# A helical minibinder against ribosome-binding factor A

The target was ribosome-binding factor A from Candidatus Taylorbacteria, a member of a family that helps the small ribosomal subunit mature. The site spanned a helical face, a loop and the neighbouring β-strands.

Target sequence, possibly a single domain: MKTDHRSERILSLIARFSAEYIARETGGHSLITVTRVELSDTLKYATIFFTVYPESEEEAALKFLQRRTNDMRGYIDEHVRMAQVPRLKCEIDWGEKNRQKIEDISAKDQKRK

Starting binder, 63 residues: DKEEEIYKKKYKLQMKLANYFYKMFKLRQKLKKNPSKKLEKEYKKIEKKYREVKKELIELLEQ

The binder's first helix lay along the target's helical face, from Glu8 to Arg24, while its second covered the target's Leu31 and Tyr53. All structures were predicted, and every verdict on binding came from assessing those models rather than from experiment. Each variant was made from the current lead, initially the starting binder, and compared with it.

## Between helix and sheet

The first edit was F21Y. The binder's Phe21 sat between the target's helix and sheet, touching Ala15 and Ala19 on one side and Val34 and Thr35 on the other. With F21Y, the modelled association seemed to deteriorate. Tyrosine kept Ala15 and Thr35 but lost Ala19 and Val34. Its hydroxyl probably found no partner in this largely nonpolar spot and unseated the ring.

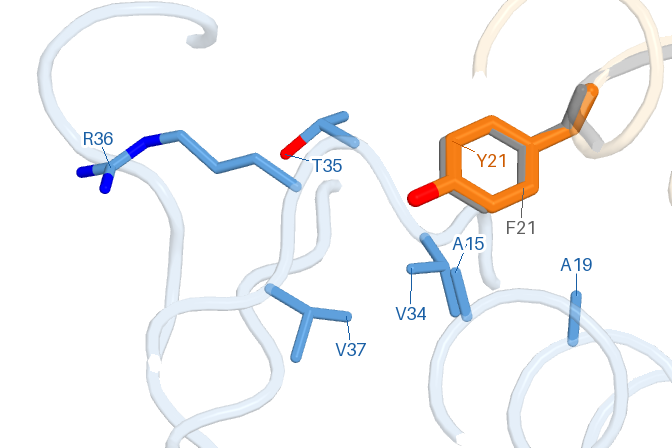
F21Y, with the old side chain in gray, the new one in orange, and target residues including Ala15, Ala19, Val34 and Thr35 in blue. Dashes in these pictures mark polar contacts in a single prediction; a bond that most other predictions lack is treated as absent in the text.

K54N changed a lysine in the binder's second helix that rested against the target's Leu31. When it was introduced, binding was predicted to weaken. Asparagine only grazed Leu31 and Thr33. Lysine carries its charge on a long hydrocarbon stem, and a short amide probably could not cover the leucine as that stem had.

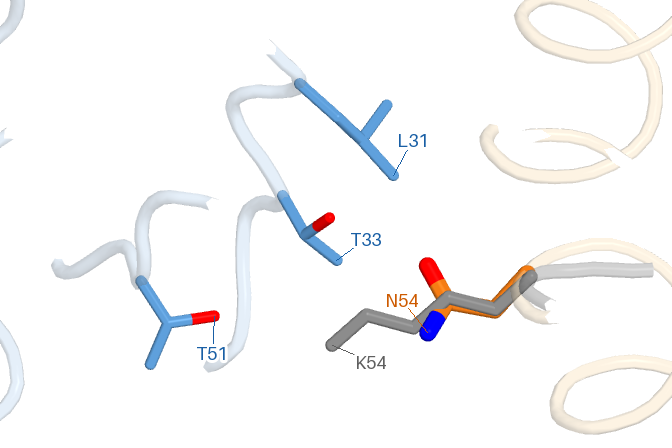
K54N beside the target's Leu31, Thr33 and Thr51.

Q29I replaced a binder glutamine that hydrogen-bonded to the target's Ser12. With this edit in place, the binder roughly matched the current lead in the predictions and was not kept. Isoleucine leaned on the target's Glu8 instead, and the binder's Tyr11 picked up the target's Ala23. An exposed hydrogen bond competes with water, which may explain why it could be traded for packing.

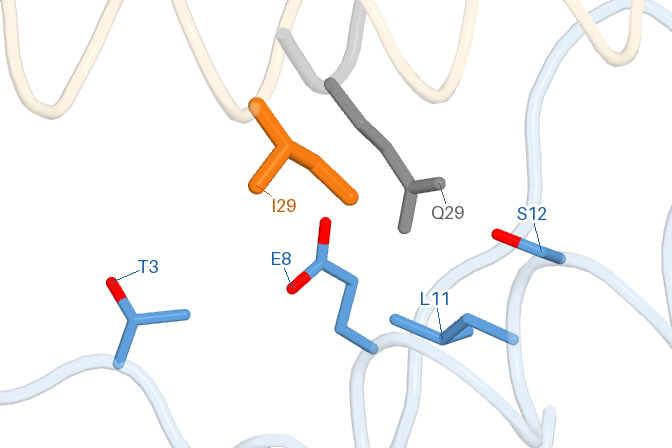
Q29I near the target's Glu8, Leu11 and Ser12.

K54G removed the lysine side chain that lay against the target's Leu31. Following this edit, the target was predicted to be bound less well than by the current lead. Glycine made no lasting contact, and gains elsewhere, including the binder's Leu17 against the target's Thr33, did not compensate. As with asparagine, lost coverage of Leu31 was the likely cost, perhaps compounded by glycine's tendency to loosen a helix.

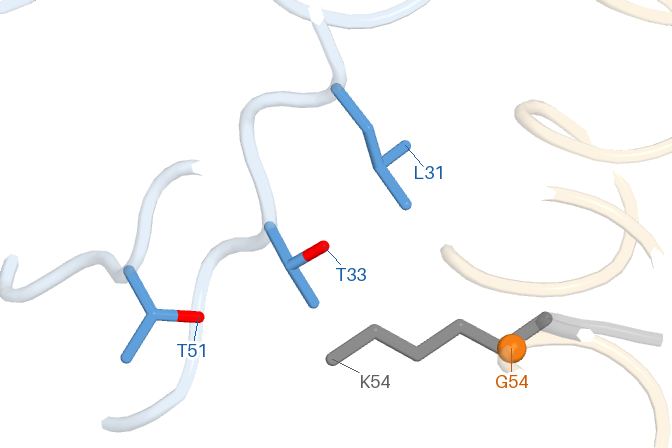
K54G with the target's Leu31, Thr33 and Thr51.

## The helical face and the rim

M15F altered a methionine in the binder's first helix that touched the target's Glu20. The computed consequence was preserved binding, and the current lead stood. Phenylalanine lay against Ala23 and Arg24 instead, apparently exchanging one shallow surface contact for another of similar worth.

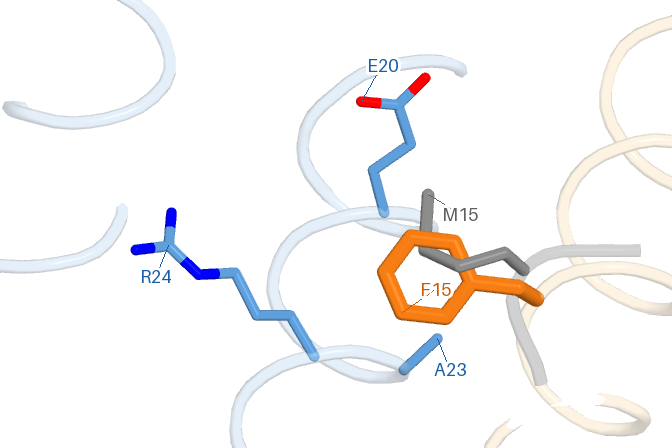
M15F beside the target's Glu20, Ala23 and Arg24.

A18L enlarged the binder's Ala18, which faced the target's Ala19. Predicted affinity for this variant fell sharply. Leucine still met Ala19 and also reached Glu20, so the added contact brought no advantage. Opposed alanines let two helices approach closely, and the larger side chain probably crowded that junction.

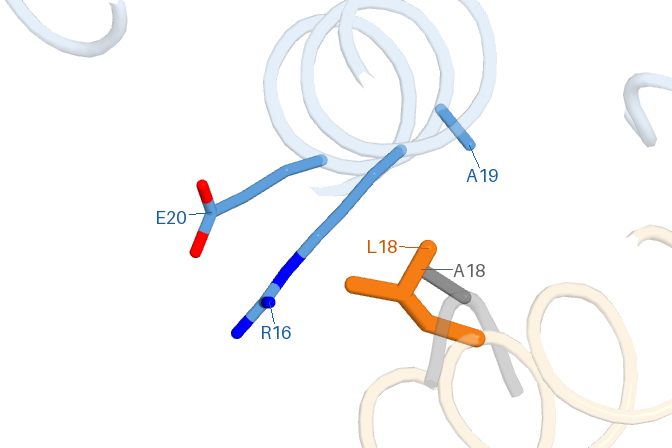
A18L opposite the target's Arg16, Ala19 and Glu20.

Near the binder's C-terminus, E62M replaced a glutamate that hydrogen-bonded to the target's Tyr53. With E62M, the modelled association seemed to hold, and the edit was not carried forward. Methionine lay against the tyrosine, as now did the binder's Leu61. Tyrosine offers both a hydroxyl and an aromatic face, so polar and nonpolar partners may have served equally well.

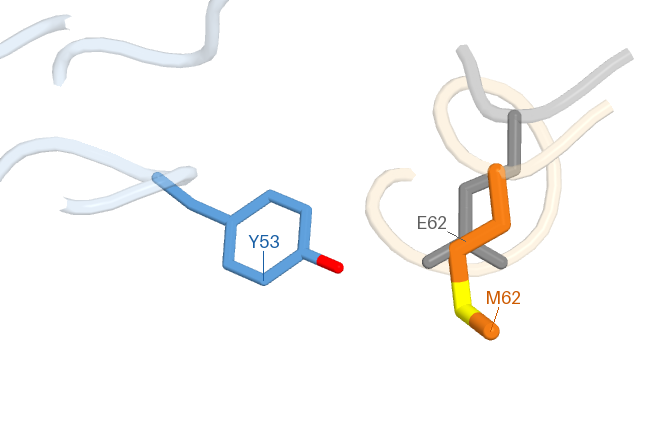
E62M next to the target's Tyr53.

R28W changed a binder arginine that only brushed the target's Thr35. When it was introduced, binding was expected to stay about the same, leaving the current lead unchanged. Tryptophan found no persistent partner, although the binder's Lys33 added packing with the target's Glu8. Position 28 seemed too peripheral for a large ring to matter.

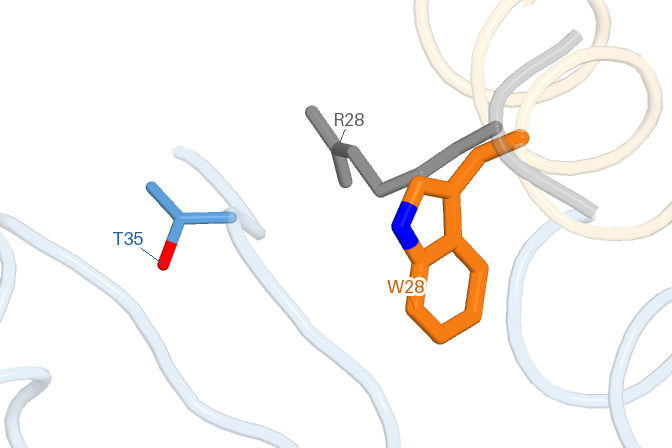
R28W with the target's Thr35.

## The nonpolar patches and their surroundings

F25M exchanged the binder phenylalanine that covered the target's Leu11, Ser12 and Ala15. With it in place, the binder was predicted to perform on a par with the current lead, which was retained. Methionine kept Leu11 and Ala15 but not Ser12. Elsewhere, the binder's Tyr11 gained the target's Ala23, while the binder's Lys10 lost its hydrogen bond to the backbone of the target's Gly28. Evidently a flexible nonpolar chain could stand in for the ring.

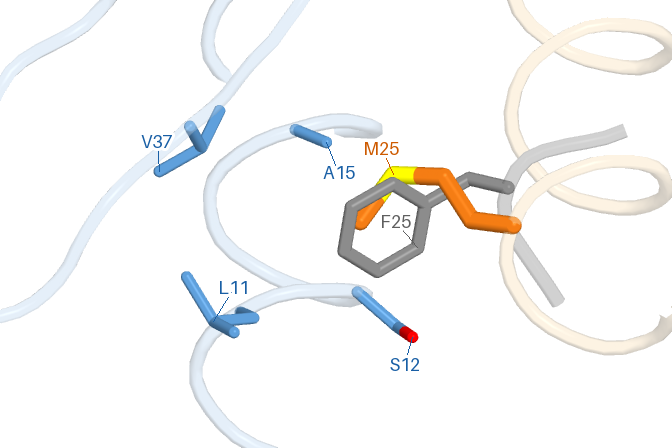
F25M against the target's Leu11, Ser12, Ala15 and Val37.

I58A shortened a second-helix isoleucine that rested on the target's Tyr53. Following this edit, the target was expected to be held more weakly than by the current lead. Alanine still touched Tyr53, but a methyl group presumably buried less of the ring than the branched side chain had.

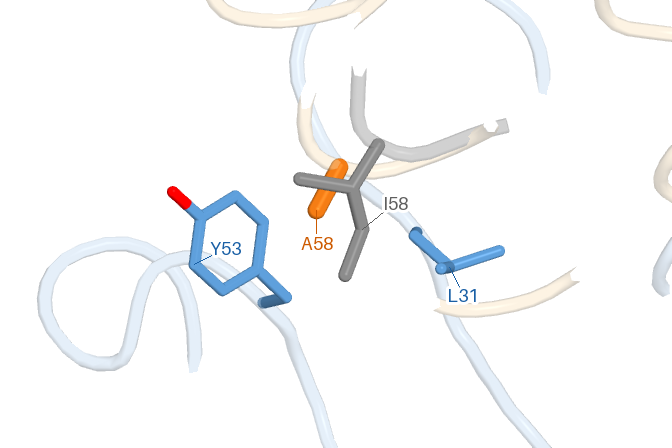
I58A near the target's Leu31 and Tyr53.

F21H returned to the binder phenylalanine lodged among the target's Ala15, Ala19, Val34 and Thr35. The predicted consequence was greatly weakened binding. The binder shifted on the target, and histidine touched Thr35 and Glu96, hydrogen-bonding to the backbone of the former and to the latter, while giving up both alanines and the valine. Together with the tyrosine variant, this suggested that a polar ring fitted the site poorly, and that new hydrogen bonds could not repay the lost hydrophobic burial.

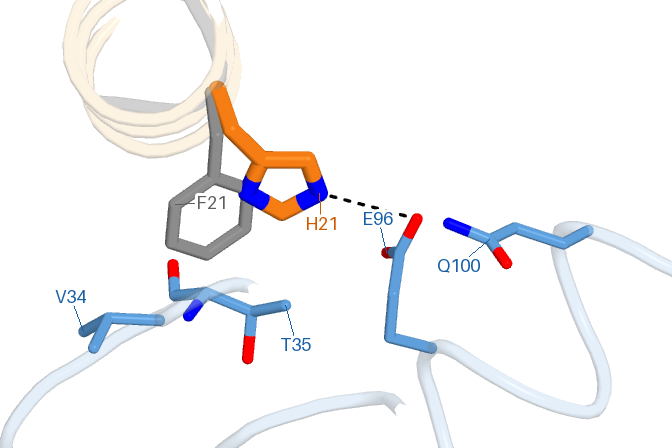
F21H, with the old binder laid onto the new pose, near the target's Val34, Thr35, Glu96 and Gln100.

F25S put serine in place of the binder's ring over the target's Leu11, Ser12 and Ala15. Predicted affinity for this variant dropped steeply. Serine made only glancing contact with Ser12. The binder's Lys10 and Tyr11 changed just as they had with methionine, so the likelier cause was local: a small polar group left the nonpolar patch uncovered.

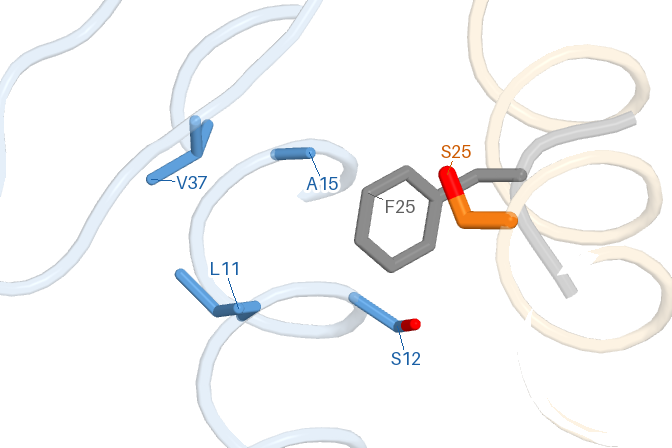
F25S with the target's Leu11, Ser12, Ala15 and Val37.

F25V substituted valine for the same phenylalanine, again facing the target's Leu11, Ser12 and Ala15. With F25V, the modelled association seemed to improve greatly, and this variant became the current lead. Valine itself made steady contact only with Ser12, while the binder's Tyr11 gained the target's Ala23 and its Lys54 gained the target's Thr33. These contacts did not readily explain so large a gain. Possibly valine, more compact than phenylalanine or methionine but more hydrophobic than serine, let the binder settle better while still excluding water.

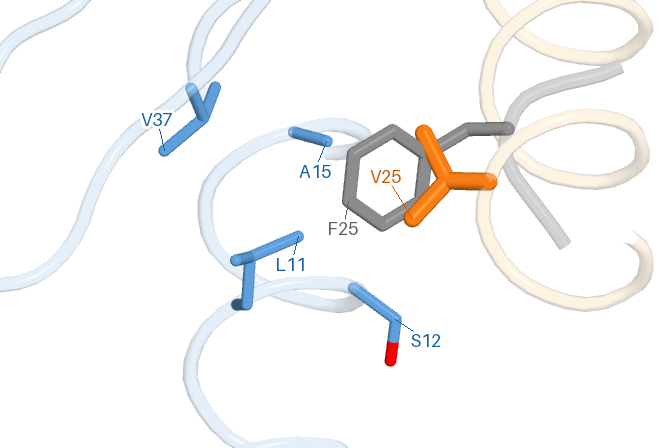
F25V facing the target's Leu11, Ser12, Ala15 and Val37.

## Along the binder's first helix

On the Val25 background, Y11Q replaced a binder tyrosine lying against the target's Ala23 and Arg24. When it was introduced, predicted binding stayed about the same, and the edit was not retained. Glutamine hydrogen-bonded to the backbone of Ala23, a polar contact that apparently offset the lost ring packing.

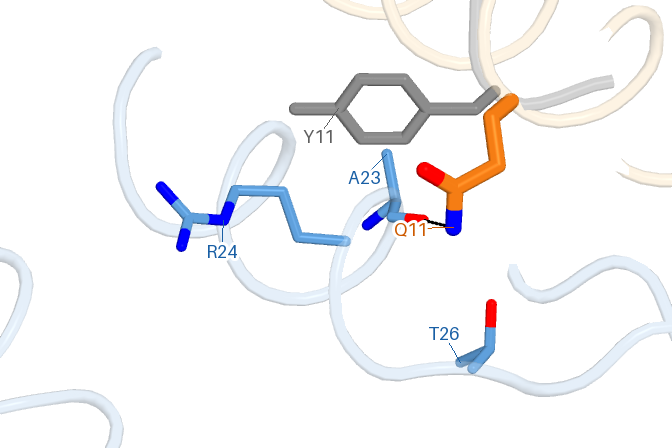
Y11Q beside the target's Ala23, Arg24 and Thr26.

Q14M changed the binder's Gln14, which touched the target's Ala23 and Leu31. With this edit in place, the binder drew level with the current lead in the predictions without displacing it. Methionine kept those contacts and added Ile22, and the binder's Lys54 also settled against Leu31. Extra nonpolar contact alone seemed to offer little here, where the target's helix gave way to a loop.

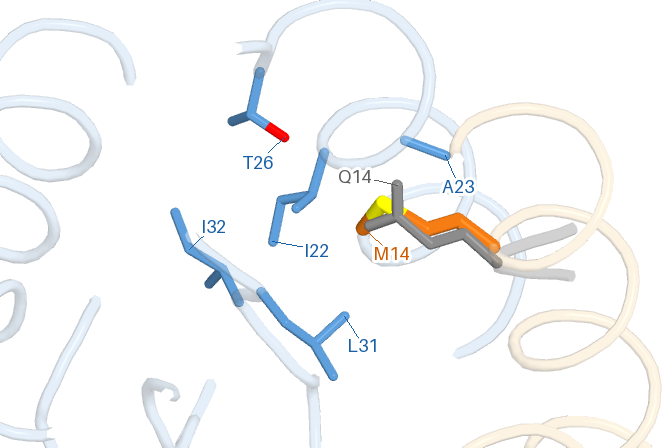
Q14M among the target's Ile22, Ala23, Thr26 and Leu31.

K26G removed a binder side chain that merely skimmed the target's Ser12. Following this edit, the target was predicted to be bound less tightly than by the current lead. Glycine had no consistent partner, and the neighbouring Val25 lost its contact with Ser12. Since the lysine had touched so little, the cost was probably indirect, with a more flexible helix presenting Val25 less well.

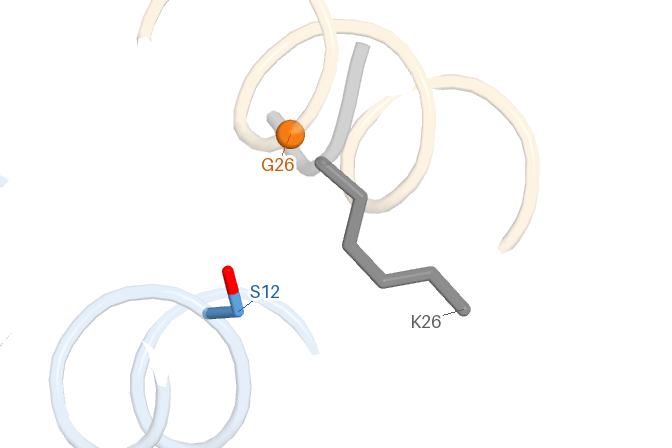
K26G near the target's Ser12.

Q14R placed arginine where the binder's glutamine met the target's Ala23 and Leu31. The computed consequence was strengthened binding, and the variant became the current lead. Arginine lay along Ala23, Gly27 and Leu31 and hydrogen-bonded to the backbone of Ala23 and Thr26. The binder's Met15 gained the target's Ala23 and Arg24, and its Phe21 gained Ala19. Meanwhile, the binder's Lys10 lost backbone hydrogen bonds to the target's Gly27 and Ser30, and its Tyr11 left Ala23. Backbone carbonyls at the end of a helix often lack partners, and arginine probably satisfied them in a way that methionine could not and the shorter glutamine had not.

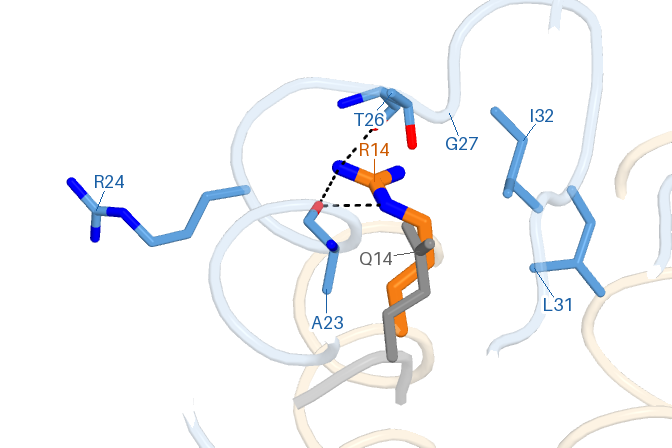
Q14R among the target's Ala23, Arg24, Thr26, Gly27 and Leu31.

## The interface as a whole

The best design carried F25V and Q14R. It was predicted to bind far better than the starting binder, and its interface was modelled with confidence.

Final binder: DKEEEIYKKKYKLRMKLANYFYKMVKLRQKLKKNPSKKLEKEYKKIEKKYREVKKELIELLEQ

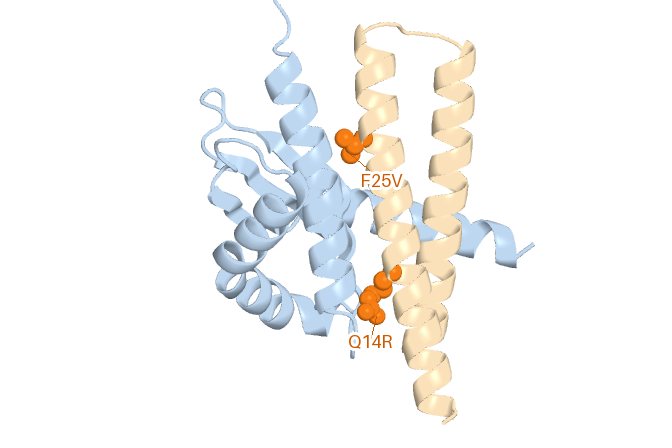
The final complex, with the target in pale blue, the binder in pale orange and the side chains that differ from the start as orange spheres.

The predictions favored a closely fitted nonpolar centre on the binder's first helix. They preferred phenylalanine at position 21, between the target's helix and sheet, alanine at 18, opposite the target's Ala19, and a compact hydrophobic valine at 25, which in the final model met the target's Ser12 and Ala15. At position 14 they favored arginine, able both to pack and to donate hydrogen bonds to the target's backbone. On the second helix, they favored a long side chain at 54 over the target's Leu31 and a substantial hydrophobic one at 58 against its Tyr53.

Binder positions 11, 15, 28, 29 and 62 each tolerated the one substitution tried. What the predictions disfavored was a polar ring at 21, added bulk at 18, a small polar residue at 25, shortened side chains at 54 or 58, and glycine within the helices, even at a position that hardly met the target.